The binder covers a patch of the N-terminal domain of arginine kinase from Anthopleura japonica, where a long loop with exposed backbone runs beside helices bearing aromatic, aliphatic and acidic side chains. The binder itself is a helical miniprotein of 94 residues.

Target sequence: KSKNAFPDPLNDPKCNPKSLVKKYLTPKVFESLKNKKTKLGITLWDCINSGVVNLDSGVGVYAGDEESYTLFGPLFDAIIEDYHS

Starting binder sequence: SKEEKEKKPKIYQFFFLIMGVIMKAKSKEDLEKAMKMAEEILEKYPDHVDEIVEMVRKIVREEPAIRRRINKLVSDEEFDRMLDEAKEKVKRRQ

A model of the two together, with the target as the first chain:
Amino acid sequence: KSKNAFPDPLNDPKCNPKSLVKKYLTPKVFESLKNKKTKLGITLWDCINSGVVNLDSGVGVYAGDEESYTLFGPLFDAIIEDYHS
Amino acid sequence: SKEEKEKKPKIYQFFFLIMGVIMKAKSKEDLEKAMKMAEEILEKYPDHVDEIVEMVRKIVREEPAIRRRINKLVSDEEFDRMLDEAKEKVKRRQ
Repeated sequence: KSKNAFPDPLNDPKCNPKSLVKKYLTPKVFESLKNKKTKLGITLWDCINSGVVNLDSGVGVYAGDEESYTLFGPLFDAIIEDYHS
Repeated sequence: SKEEKEKKPKIYQFFFLIMGVIMKAKSKEDLEKAMKMAEEILEKYPDHVDEIVEMVRKIVREEPAIRRRINKLVSDEEFDRMLDEAKEKVKRRQ
């Protein structure tokens, strides 16, 4: 669907309630990141695809390139804090 | 500590990047290419090769969605061998 809309699958009842992408990709975080693109063209959607497609994911987000980790830091930093604790 | 905080971001950066490359694989051949890319990534941060590799092994073992996806391409044992091989190649080049 539209890449400007919040990823509806994360709100599906079948989505793993412990999914880190579900927990930390809030509408506010999504809106702040949805239009950003790395120099190589990596978007937020490229990084969250695994968690959106695989609803049983526990993490669901991965870096598309070196820049994406920093550019999408509001998401990655929150997930890392939770994961490391 | 400041040192732990700075090292944590770099370790996770490489972990997430390696996992991103692995998760794009659609065949065993793609996974072999992913391991070569993982070698290149690990070589940039050789002091943490063992730790990053174990993080990758752990997430694959413990995440059903990831394990299921990888097991469509290779067995758990094959994946572990591929991962260990990549790690050893990086360590030999250090």

All structures and changes in binding described here come from computation, and none from experiment. Each trial makes one mutation in the working design, the best-ranked binder up to that point, and is compared with it.

## Trial 1: Pro9 to Phe

What happens when Pro9, in the binder's first helix, becomes Phe?

The variant ranks about the same, so Pro9 stays. Proline only grazes target Tyr69. With phenylalanine the binder cannot be placed reliably, which leaves open whether the ring finds a partner.

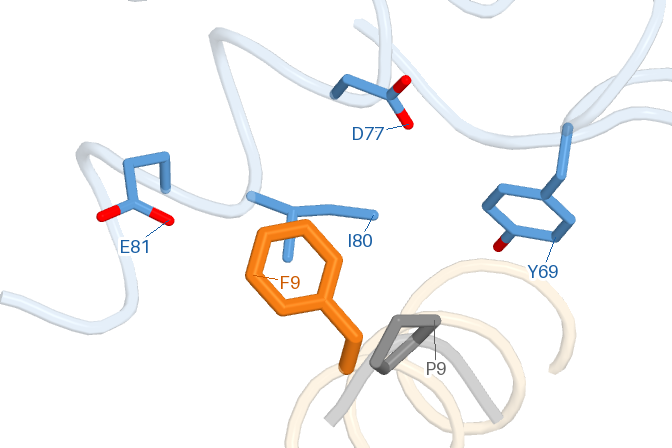
Pro9 to Phe, with the old side chain in gray, the new one in orange, and target Tyr69, Asp77, Ile80 and Glu81 in blue. Here and below, any dashes link polar atoms that lie close in one sampled model; some don't hold up in repeat predictions, and the text doesn't count them.

## Trial 2: Gln13 to Phe

How does Gln13 to Phe, one turn along the same helix, fare?

Predicted affinity is higher, and Phe13 enters the working design. Glutamine rests against target Tyr69. Phenylalanine keeps that contact, reaches target Glu66 and adds a backbone hydrogen bond to Tyr69, although binder Met23 loses touch with target Tyr62. The broad ring may cover this surface better than a flexible amide does.

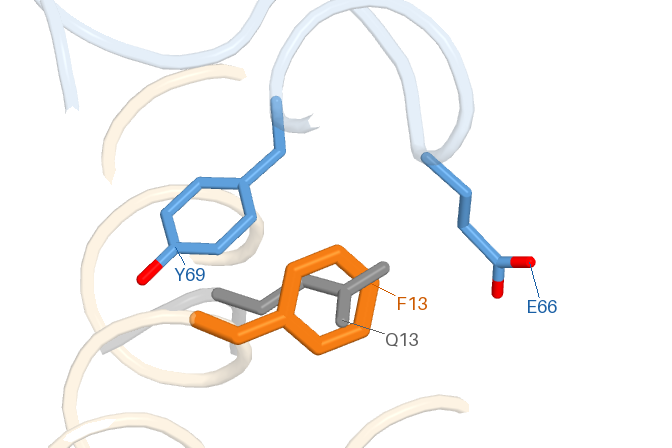
Gln13 to Phe beside target Glu66 and Tyr69.

## Trial 3: Lys5 to Glu

Does Lys5 to Glu, a charge reversal in the binder's opening loop, matter?

The two designs are level by the score, and Lys5 is retained. Neither residue holds a lasting contact with the target, which probably explains the tolerance. Other contacts shift without net effect: binder Lys7, for example, gains a salt bridge to target Asp77, while binder Phe16 loses its backbone hydrogen bond to target Ala63.

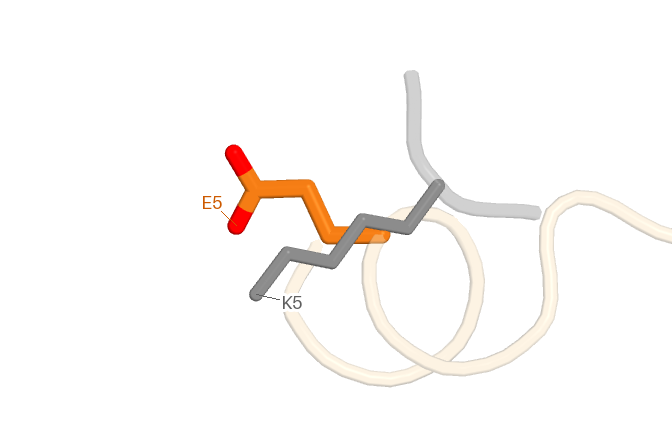
Lys5 to Glu, with no target residue near enough to show.

## Trial 4: Lys44 to Asn

What follows from Lys44 to Asn in the binder's second helix?

This design is far less likely to bind, by the model, and is set aside. Lysine forms a salt bridge with target Glu66, whereas the variant has no dependable bound arrangement. Asparagine is shorter and neutral, so it presumably lacks both the reach and the charge for that pairing.

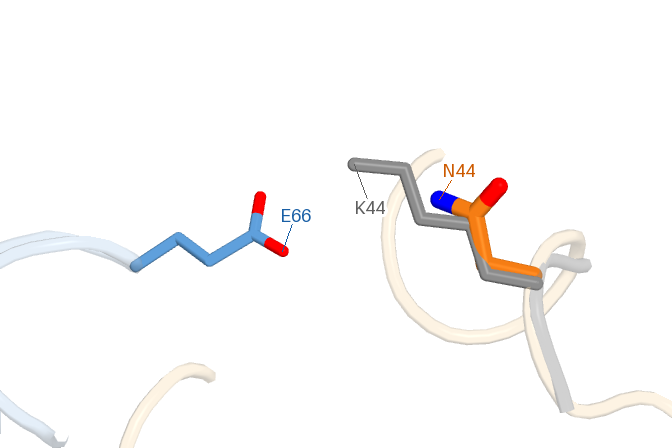
Lys44 to Asn, shown with target Glu66.

## Trial 5: Glu63 to Asp

What does Glu63 to Asp do in the loop before the binder's fourth helix?

It ranks slightly worse, so Glu63 remains. Both acids touch target Gly58 and hydrogen-bond to its backbone, so the local contacts do not explain the difference. Farther away, gains and losses are mixed: binder Met23 regains target Tyr62, but the backbone bond between binder Phe16 and target Ala63 disappears.

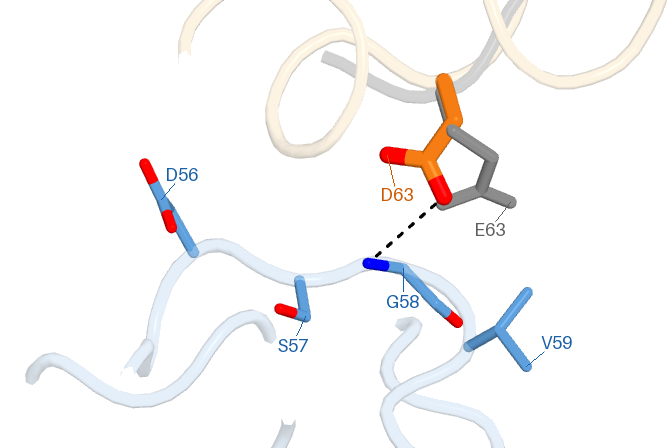
Glu63 to Asp near target Asp56, Ser57, Gly58 and Val59, with the old binder overlaid on the new pose.

## Trial 6: Ile59 to Trp

How does the binder respond to Ile59 to Trp in its third helix?

The mutation is computed to be unfavorable and is not kept. Isoleucine lies against target Tyr62. No trustworthy placement emerges with tryptophan, whose double ring may be too bulky for the space beside that tyrosine.

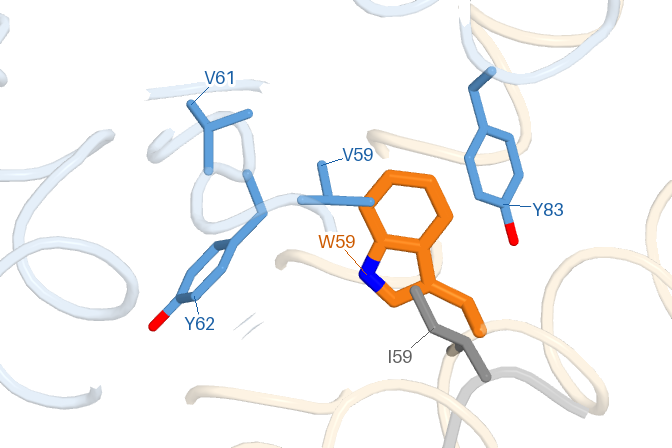
Ile59 to Trp among target Val59, Val61, Tyr62 and Tyr83.

## Trial 7: Phe16 to Met

Where does Phe16 to Met, in the binder's first helix, rank?

It is slightly inferior by the score, and the working design keeps Phe16. The ring nestles among target Tyr62, Phe76 and Ile80, while the residue's backbone hydrogen-bonds to that of target Ala63. Methionine meets the same side chains, plus target Tyr69, but lacks the backbone bond. Among other shifts, binder Tyr12 loses its contact with target Tyr83 and its hydrogen bond to target His84. A flexible hydrophobic chain seems to fill the site adequately, though a rigid ring may seat the helix better.

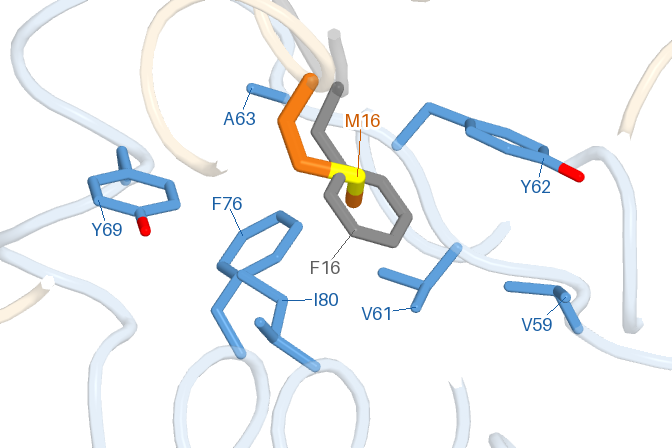
Phe16 to Met with target residues including Tyr62, Ala63, Tyr69, Phe76 and Ile80.

## Trial 8: Tyr12 to Glu

What is the effect of Tyr12 to Glu, also in the first helix?

Predicted affinity is far lower, so Tyr12 stays. Tyrosine lies across target Ile80, Tyr83 and His84 and hydrogen-bonds to the histidine. With glutamate the binder's position is uncertain. A carboxylate is costly to remove from water and is probably a poor substitute for a ring on this largely nonpolar patch.

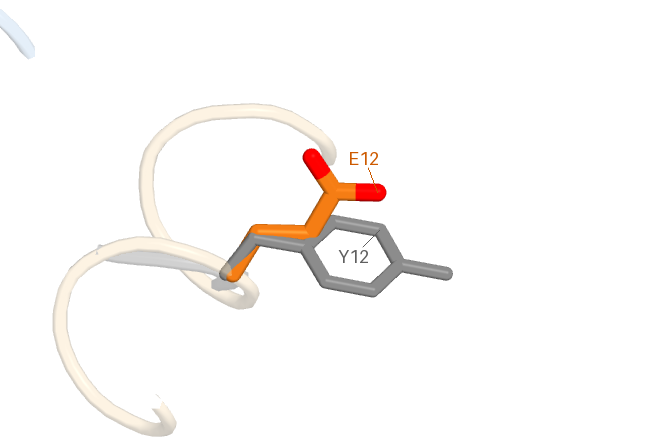
Tyr12 to Glu, with the old binder superimposed on the new pose and no target residue close enough to draw.

## Trial 9: Lys8 to Asn

How does Lys8 to Asn, in the loop leading into the first helix, turn out?

It ranks far worse and is dropped. Lysine merely brushes target His84, and the asparagine variant settles into no reliable complex. So faint a contact does not account for so large a loss.

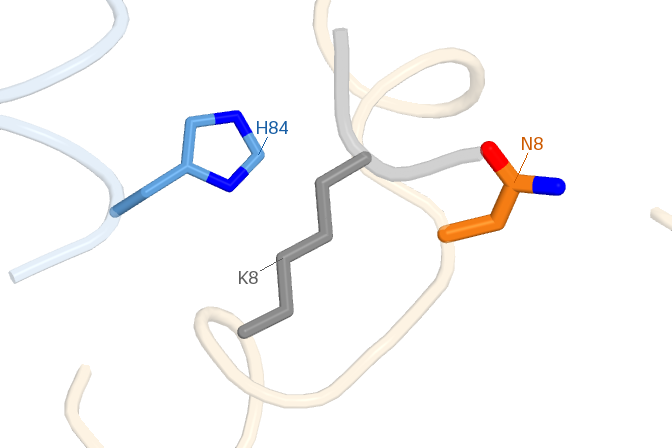
Lys8 to Asn near target His84.

## Trial 10: Gly20 to Tyr

What comes of Gly20 to Tyr, farther along the first helix?

The change is computed to be strongly unfavorable, and Gly20 is preserved. Glycine sits just within reach of target Tyr62 and Ala63, while the tyrosine variant cannot be positioned with confidence. The lack of a side chain likely lets the helix approach the target's loop, where a large ring would get in the way.

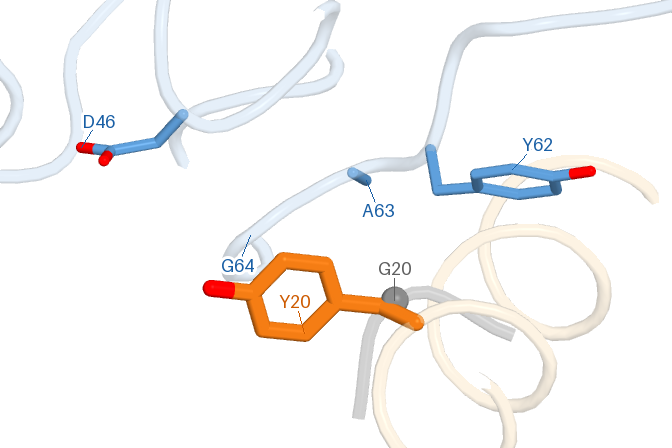
Gly20 to Tyr alongside target Asp46, Tyr62, Ala63 and Gly64.

## Trial 11: Pro64 to Tyr

Does Pro64 to Tyr, at the start of the binder's fourth helix, alter the prediction?

Yes, the variant is less likely to bind, by the model, so Pro64 remains. Either residue only skims target Asp56. Nearby, however, binder Arg68 loses its salt bridge to that aspartate, and binder Glu63 no longer rests on target Gly58. Proline often suits the first turn of a helix and may hold these neighbors in position. New contacts from binder Lys8 and Pro9 apparently do not compensate.

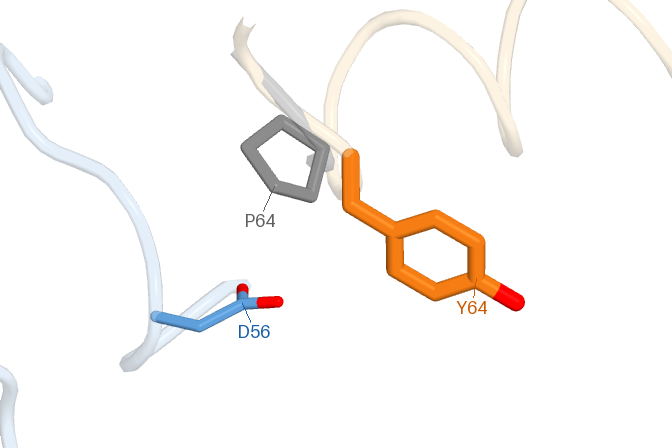
Pro64 to Tyr next to target Asp56.

## Trial 12: Ile59 to His

How does Ile59 to His, in the third helix, compare with the working design?

It is superior by the score, and His59 is carried forward. Where isoleucine contacts only target Tyr62, histidine also meets target Val59 and hydrogen-bonds to target Tyr62 and Tyr83. Binder Phe15 gains contact with Tyr83 too, though binder Tyr12 gives up its hydrogen bond to target His84. A compact ring with polar nitrogens plausibly satisfies the tyrosines without the bulk of tryptophan.

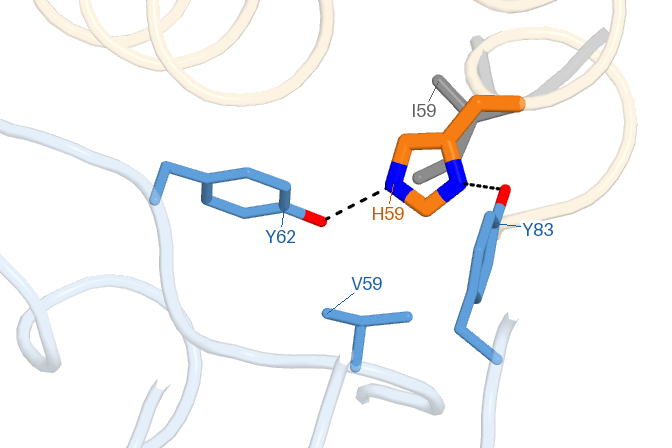
Ile59 to His with target Val59, Tyr62 and Tyr83.

## Trial 13: Glu63 to Asp

With His59 now in the binder, what does Glu63 to Asp do?

Predicted affinity is probably lower, and Glu63 again stays. Aspartate keeps the hydrogen bond to the backbone of target Gly58 but loses glutamate's close fit against that residue. Elsewhere, binder Phe15 leaves target Tyr83 as contacts form with target His84. Both trials at this loop position hint that the longer acid spans the gap more comfortably.

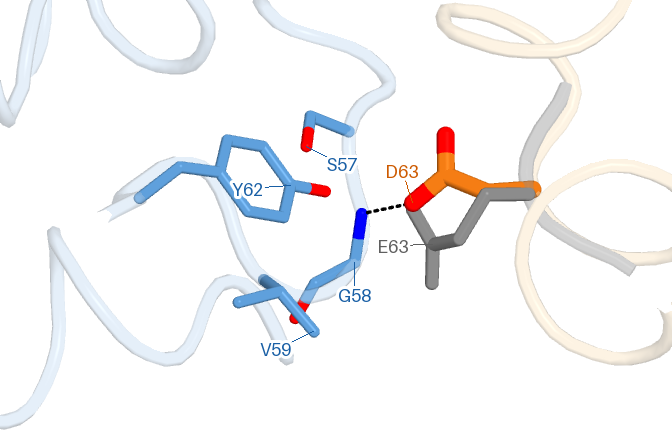
Glu63 to Asp beside target Ser57, Gly58, Val59 and Tyr62.

## Trial 14: Arg69 to Glu

What results from Arg69 to Glu, a charge reversal in the fourth helix?

The mutation is computed to be favorable and joins the working design. Arginine has no persistent partner on the target, and glutamate only lightly touches target Asn54, so direct contacts do not explain the gain. One possibility is that an acid eases repulsion among the basic residues of this binder helix.

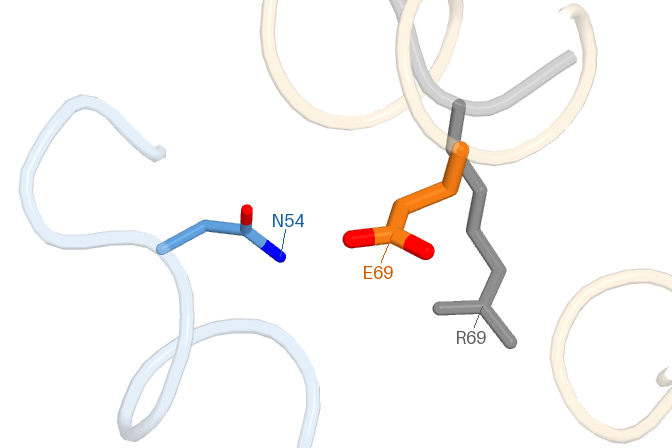
Arg69 to Glu near target Asn54.

## Trial 15: Phe13 to Gln

What happens when Phe13 to Gln restores the starting residue in the first helix?

The ranking is essentially unchanged, and Phe13 is kept. Both residues lean on target Tyr69, though only Phe13 makes the backbone hydrogen bond to it. Its earlier contact with target Glu66 is absent by now, so the advantage seen in trial 2 may depend on the rest of the design.

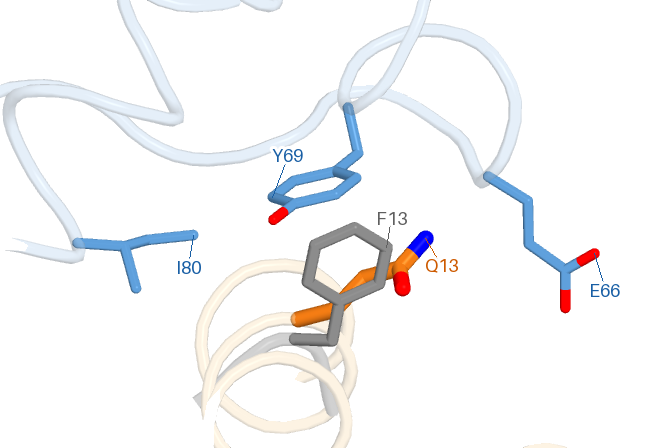
Phe13 to Gln with target Glu66, Tyr69 and Ile80.

## What this target wants

The best design overall combines Gln13 to Phe, Ile59 to His and Arg69 to Glu. It ranks far better than the start, and its interface is predicted with moderate confidence.

Final binder sequence: SKEEKEKKPKIYFFFFLIMGVIMKAKSKEDLEKAMKMAEEILEKYPDHVDEIVEMVRKHVREEPAIRREINKLVSDEEFDRMLDEAKEKVKRRQ

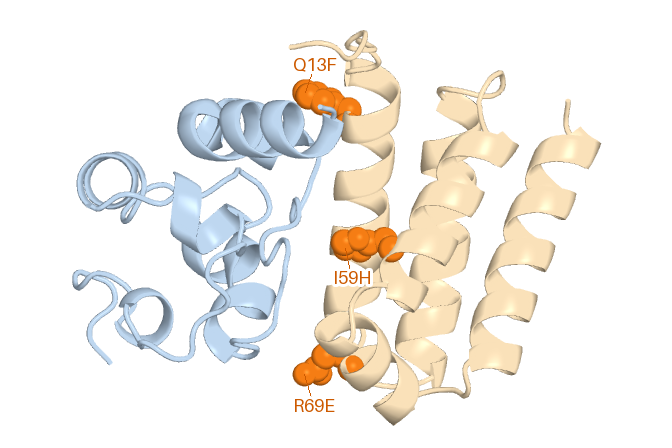
The final complex, with the target in pale blue, the binder in pale orange and the side chains that differ from the start as orange spheres.

The predictions favor a binder with an aromatic face on its first helix: Tyr12 against target Ile80, Tyr83 and His84, and Phe16 against target Val59, Tyr62, Tyr69 and Ile80. Binder position 13 accepts either Phe or Gln in the final setting. Position 59 does best with a compact, hydrogen-bonding histidine that engages target Tyr62 and Tyr83.

Around this center, the modelled interface pairs binder Lys44 with target Glu66 and binder Arg68 with target Asp56, while binder Glu63, mildly preferred over Asp, reaches the backbone of target Gly58. The predictions also favor Lys8, Pro64 and Glu69 in the binder, despite their scant contact. They argue against bulky rings at binder positions 20, 59 and 64, an acid at position 12, and a short neutral side chain in place of the lysine at position 8 or 44.